The target is a ubiquitin-like domain-containing protein from Devosiaceae, possibly just one domain of it.

Target sequence: MSMQVFEVSIAIPGQAAETLTVQDERSLDKLSTALVDNGFITTEEVRVVWTGIEYQGRTNEYSAVEPVGEIALYAGNVLFVRRLELET

The site lies mostly on β-strands, where glutamates flank an arginine, a tryptophan and several valines. The binder is an antibody Fv.

Starting design: VH: QVQLVESGGGVVQPGRSLRLSCAASGFTFSKSDMHWVRQAPGKGLEWVALIRYRYSLAYYADSVKGRFTISRDNSKNTVYLQVNTLRAEDTALYYCAREEYTGTVAKIYYLDYWGQGTLVTVSS VL: QSVLTQPPSVSAAPGQMVTISCSGSSSKVVLLYASWYQHLPGTAPKLLIYDTKRASSGIPDRFSGSKSGTSVTLGITGLQTGDEADYYCGTWDVRLRRWVFGGGTKLTVL

Structure prediction before any mutation:
């Protein structure tokens, strides 16, 4: 199973919404269902770095996914989850 | 206005330790990744360490790994560099710098603000 | 040996133009998105250029960044004696999980 990458918007009362990026083997539907059913999910926070590689005189740009750490996201603080289509 | 002010440098003998500090103001320090970069006399810029705001995750140059420790105190808006087991080659002007980015999902990173540096001289 | 290669020095007369190149030695190094730093003696390093753009309106428009294939280039037109400095390219290396700088280029204005 390939990892999926998601943008997650979170809110804490009295603060502007934040976004973070996670990777997970679950589909959007499975991830969202787990969030609702369990009240939270445990997943892996990542950062996405725009980068390039040279091969045979050509430069190919891609998104590199760097692990940051394990995180729990609670349903009460999640505004939305969006699957991202990344060129890796 | 963004400010970074380093302190804690000095003249020390080999094998001794110092703690360098970088006091930050003018931005949300608790959501910023911070770097230490040094320059030895007559040399170029050498990256030393990075601490991320998430999990206080730390990365080190091979030349300092196991001897230096980067840390942060968000309540004081300060990043620290504990420099242990100092060697002559650690003599340098030590800068702290703020990481910034452009882009929405996939990002490009750069070091947008720098302090004036604090001098560490390792001399017998 | 630096992962990013810069010429060790460049020189030109006041009013002239110079370019400073920066290239990686590995297929794993990001070169398209390097940033450029000016280091004047006795001052903090200063961000000039990121992603080919001037970092702020305080950077004179005679400083420019460009990229071509596998390298990036800093351009300085209308050279002034105050531009005499060391210039560094830098980038985050995703494979090594470290920041890397080029070896630096000393600009002399004759």

All structures and binding effects here are computed, not measured. Numbering runs sequentially along each chain. Binder residues are marked VH or VL, and unmarked residues are the target's.

## Design 1

Problem: VH Arg52 pairs with Glu66 beside the like-charged Arg47, VH Glu99 pairs with Arg47, and VH Tyr109 rests on Arg47 and Val49. What does VH Arg52Trp + Glu99Tyr + Tyr109Gln do?

Solution: It is predicted to impair binding. The pose shifts, and although VH Trp52 lies against Arg47 and Glu66, that probably cannot replace the lost salt bridges.

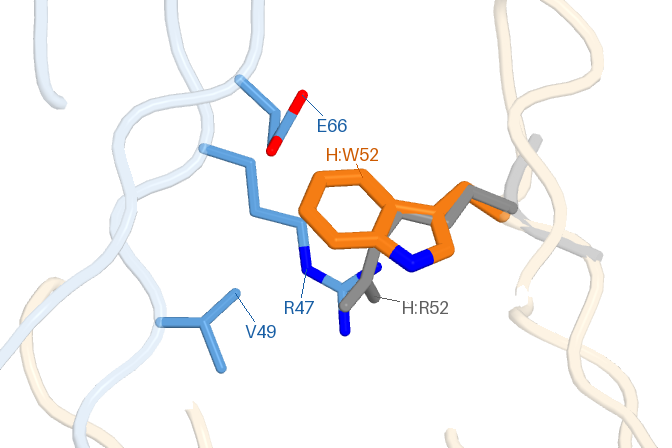
VH Arg52Trp near Arg47 and Glu66, with the old binder overlaid on the new pose (old side chain gray, new orange, target blue). Here and below, any dashes link polar atoms that lie close in one sampled model; a bond that most other predictions lack is treated as absent in the text.

## Design 2

Problem: VH Ile108 contacts Trp50, while VL Arg97 grazes Pro67. How does VH Ile108Leu + VL Arg97Thr fare?

Solution: It badly underperforms in silico. No reliable pose emerges to explain why.

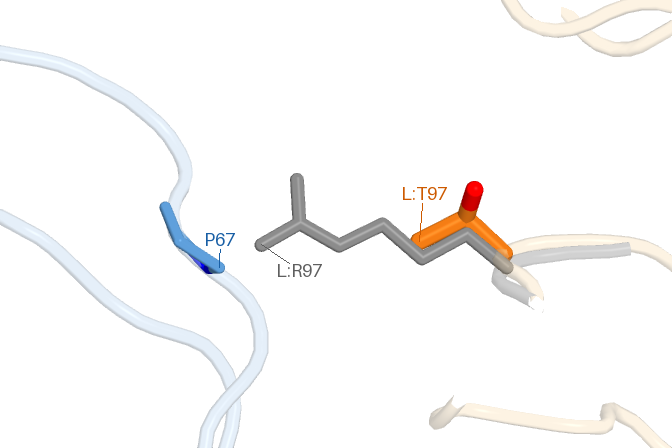
VL Arg97Thr near Pro67.

## Design 3

Problem: VL Lys28 and VL Val29 make no steady target contact. What follows from VL Lys28Arg + Val29Glu?

Solution: The modelled interaction gets stronger, making this the current lead. VL Arg28 meets Ile53 and Tyr55, while VL Glu29 only brushes Gly52. New backbone hydrogen bonds, from VL Arg28 to Glu54 and VL Val30 to Gly52, may anchor the loop.

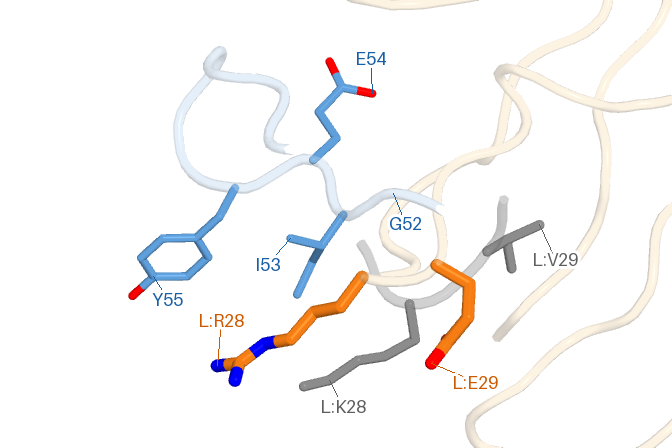
VL Lys28Arg + Val29Glu beside Gly52, Ile53, Glu54 and Tyr55.

## Design 4

Problem: VH Tyr53 and VL Arg95 lack steady target contacts, and VL Glu29 brushes Gly52. What about VH Tyr53Asp + VL Glu29Val + VL Arg95Ser?

Solution: This is predicted to improve binding and becomes the current lead, keeping VL Arg28 and restoring VL Val29. VL Val94 gains contact with Glu66, but VL Arg28 loses its Ile53 contact and its backbone bond to Glu54. The contacts do not clearly explain the gain.

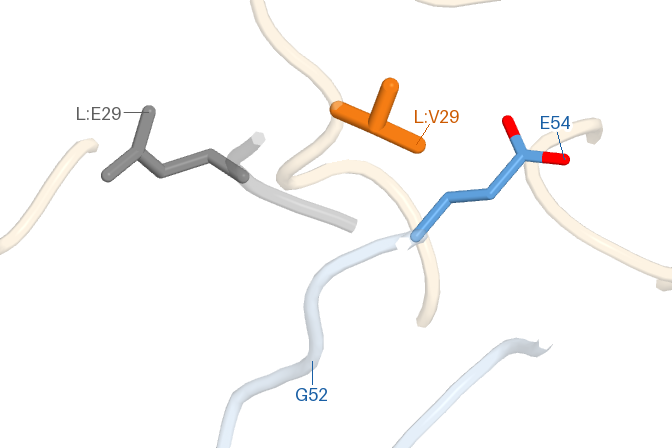
VL Glu29Val near Gly52 and Glu54.

## Design 5

Problem: VH Ala106 touches Trp50, and VL Tyr33 hydrogen-bonds to Trp50 and Glu61. What happens with VH Ala106Leu + VL Tyr33Lys?

Solution: The design is expected to be a much weaker binder. VH Leu106 reaches Trp50 and Ser63, and VL Lys33 pairs with Glu61. That salt bridge may be a poor substitute for tyrosine's ring and hydrogen bonds.

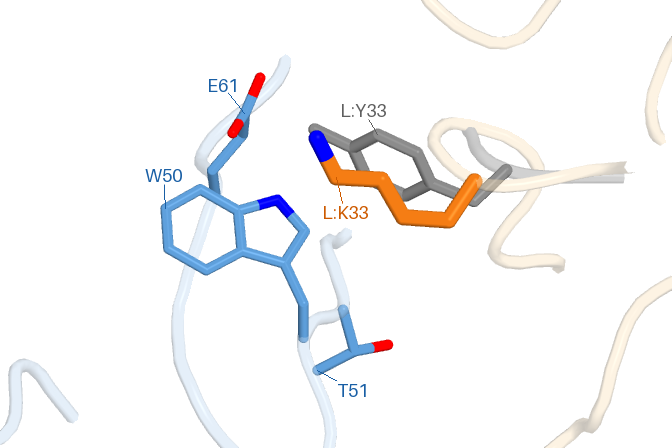
VL Tyr33Lys near Trp50 and Glu61.

## Design 6

Problem: VH Tyr55 hydrogen-bonds to Glu45 and covers Val68 and Gly69, while VH Arg52 and VH Tyr109 adjoin Arg47. How does VH Arg52Gln + Tyr55Leu + Tyr109Trp compare?

Solution: The modelled interaction gets far weaker, with no dependable pose. Losing the tyrosine hydroxyl at Glu45 and the charge facing Glu66 may contribute.

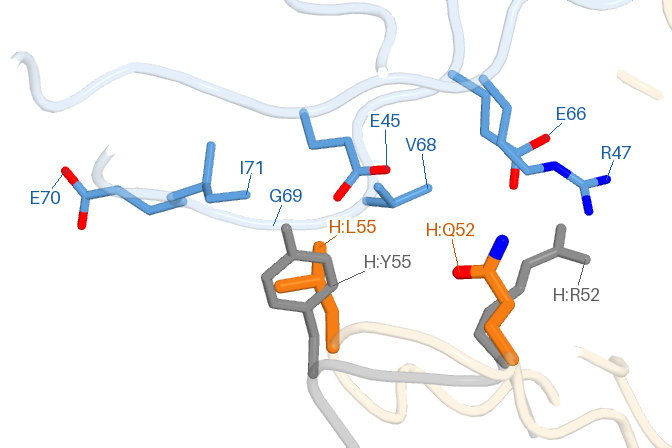
VH Tyr55Leu + Arg52Gln, overlaid on the earlier pose, near Glu45, Arg47 and Glu66.

## Design 7

Problem: VH Arg54 pairs with Glu45, VH Lys107 forms backbone bonds with Val48 and Trp50, and VH Tyr109 covers Arg47 and Val49. What does VH Arg54Tyr + Lys107Glu + Tyr109His do?

Solution: It is predicted to diminish binding sharply. The pose is uncertain, but a more negative binder plausibly suits this acidic surface poorly.

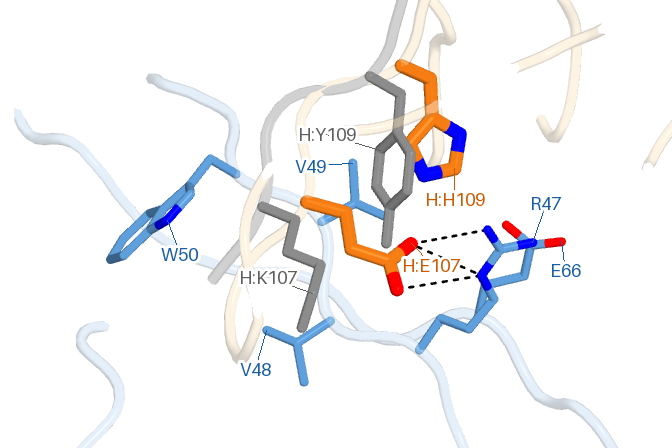
VH Lys107Glu + Tyr109His beside Arg47, Val48, Val49 and Trp50.

## Design 8

Problem: VH Lys107 and VL Tyr33 both hydrogen-bond to Trp50, and VL Val94 nestles against Val49, Ala64 and Glu66. What comes of VH Lys107Phe + VL Tyr33Asp + VL Val94Tyr?

Solution: It underperforms heavily in silico, without a trustworthy pose. VL Asp33 might repel Glu61, and VL Tyr94 might be too bulky.

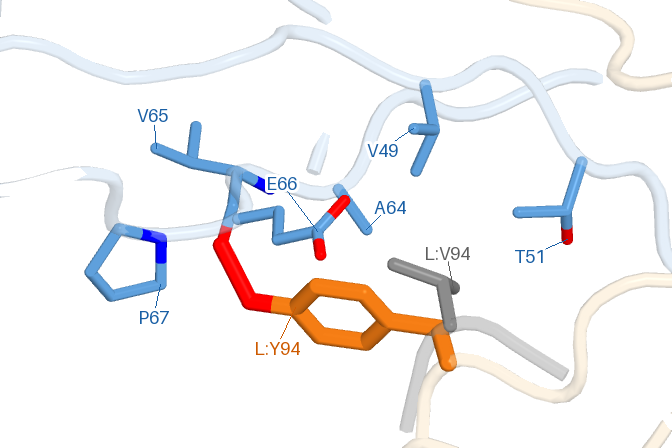
VL Val94Tyr near Val49, Ala64 and Glu66.

## Design 9

Problem: VH Tyr55 engages Glu45, VH Glu99 pairs with Arg47, and VL Val94 touches Val49. What about VH Tyr55Gly + VH Glu99His + VL Val94Asn?

Solution: A much weaker binder is expected. In a shifted pose, VH Gly55 has no steady contact, VH His99 only grazes Arg47, and VL Asn94 hydrogen-bonds to the Val65 backbone. The lost ring and salt bridge likely outweigh that bond.

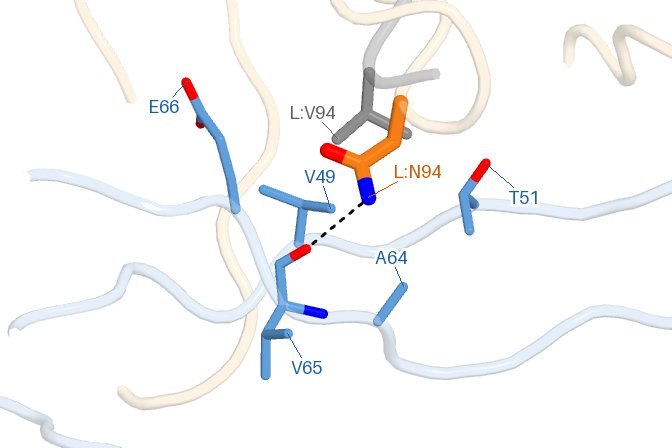
VL Val94Asn near Val49, Ala64 and Val65.

## Design 10

Problem: VH Arg52 pairs with Glu66, VH Glu99 pairs with Arg47, and VH Ile108 meets Trp50. How does VH Arg52Thr + Glu99Asp + Ile108Ala fare?

Solution: These mutations are predicted to impair binding severely. No pose is convincing, but the shorter side chains may not reach their partners.

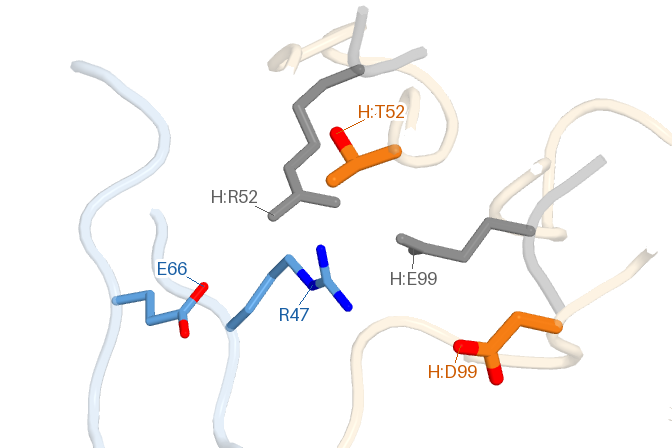
VH Arg52Thr + Glu99Asp near Arg47 and Glu66.

## Design 11

Problem: VH Arg52, VL Val94 and VL Arg97 all contact Glu66. What follows from VH Arg52Glu + VL Val94Pro + VL Arg97Val?

Solution: The modelled interaction gets much weaker, and the pose is unresolved. The reversed charge could repel Glu66, while proline could distort its loop.

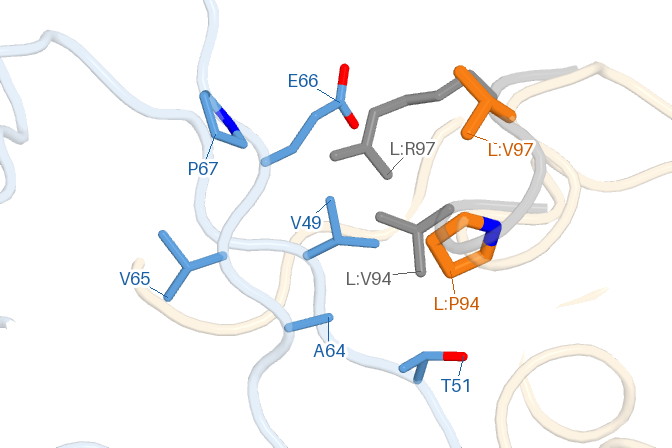
VL Val94Pro + Arg97Val, overlaid on the earlier pose, near Val49, Glu66 and Pro67.

## Design 12

Problem: VH Arg54 and VH Tyr55 engage Glu45, and VH Leu57 leans on Val68. What does VH Arg54Tyr + Tyr55Gln + Leu57Phe do?

Solution: It is predicted to diminish binding greatly. VH Tyr54 meets Ile12 and Glu18, VH Gln55 meets Ile71, and VH Phe57 covers Val68 and Gly69. VH Arg52 switches from Glu66 to Glu45, suggesting that the new packing comes at the polar network's expense.

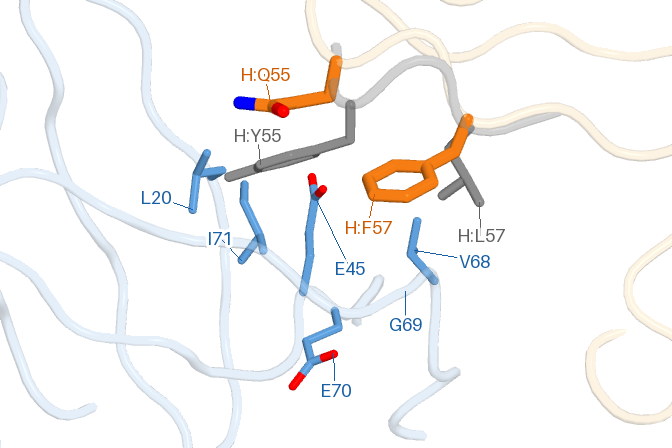
VH Tyr55Gln + Leu57Phe near Glu45, Val68 and Ile71, with the old binder overlaid on the new pose.

## Design 13

Problem: VH Leu57 touches Val68, and VH Tyr109 covers Arg47 and Val49. How does VH Leu57Ile + Tyr109Arg compare?

Solution: In silico, it underperforms the current lead by a wide margin. Without a reliable pose, repulsion between VH Arg109 and Arg47 is only a guess.

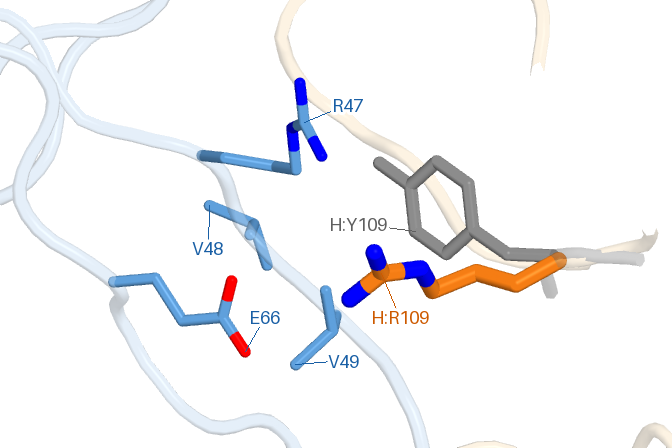
VH Tyr109Arg near Arg47 and Val49.

## Design 14

Problem: VH Ile108 rests on Trp50, and VH Tyr109 on Arg47 and Val49. What happens with VH Ile108Tyr + Tyr109Ile?

Solution: The swap is predicted to impair binding. VH Tyr108 finds no steady partner, and VH Ile109 keeps only Val49. The backbone bond to Val48 passes from VH Lys107 to VH Ala106, suggesting that the loop slips along the strand.

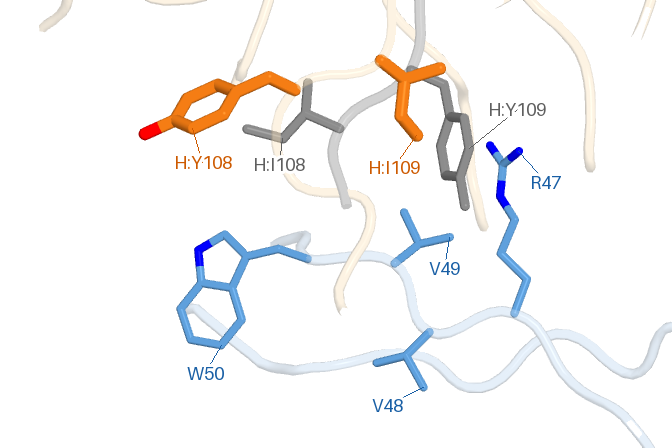
VH Ile108Tyr + Tyr109Ile beside Arg47, Val49 and Trp50.

## Design 15

Problem: VH Ala106 touches Trp50, VL Tyr33 hydrogen-bonds to Trp50 and Glu61, and VL Trp92 spans Val49 and Glu66. What about VH Ala106Phe + VL Tyr33Arg + VL Trp92Tyr?

Solution: This is expected to be a far weaker binder. VH Phe106 adds contacts with Val48, Ser63 and Leu86, VL Arg33 pairs with Glu61, and VL Tyr92 retains Glu66. Losing the Trp50 hydrogen bond and some Val49 packing may cost more than these provide.

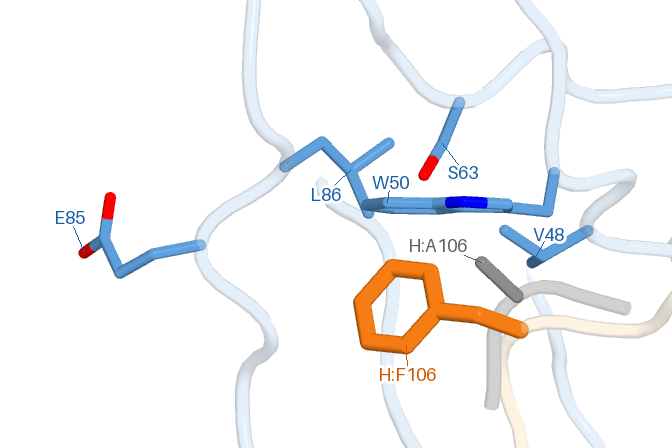
VH Ala106Phe among Val48, Trp50, Ser63 and Leu86.

## What the target wants

Design 4 is best overall, differing from the start by VH Tyr53Asp + VL Lys28Arg + VL Arg95Ser. It is predicted to bind far better than the start, with moderate confidence in its interface.

Final design: VH: QVQLVESGGGVVQPGRSLRLSCAASGFTFSKSDMHWVRQAPGKGLEWVALIRDRYSLAYYADSVKGRFTISRDNSKNTVYLQVNTLRAEDTALYYCAREEYTGTVAKIYYLDYWGQGTLVTVSS VL: QSVLTQPPSVSAAPGQMVTISCSGSSSRVVLLYASWYQHLPGTAPKLLIYDTKRASSGIPDRFSGSKSGTSVTLGITGLQTGDEADYYCGTWDVSLRRWVFGGGTKLTVL

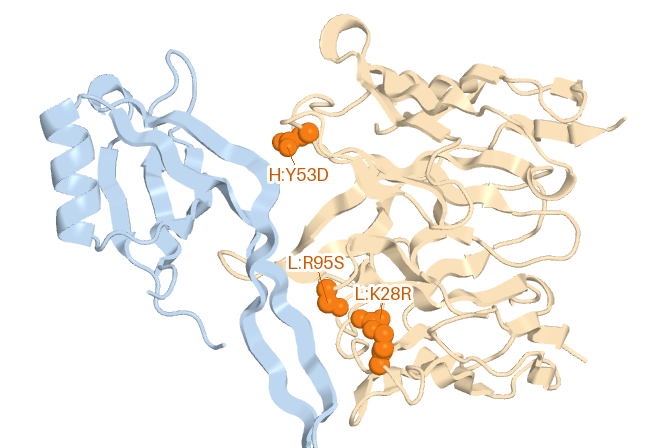
The final complex, with the target pale blue, the binder pale orange and the changed side chains as orange spheres.

The predictions favor keeping the core and varying its edges, though every mutation is tested alongside others, so individual roles are inferred. They favor complementary charges: VH Arg52 for Glu66, VH Arg54 for Glu45 and VH Glu99 for Arg47. Aromatics that also hydrogen-bond suit VH Tyr55, VL Tyr33 and VL Trp92, while VH Tyr109 supplies a ring over Arg47 and Val49.

The modelled fit also favors aliphatic side chains at VH Ala106, VH Ile108 and VL Val94, with the VH Lys107 backbone paired to Val48 and Trp50. It argues against reversing core charges, trading interface tyrosines for charged residues, or adding bulk merely to gain contacts.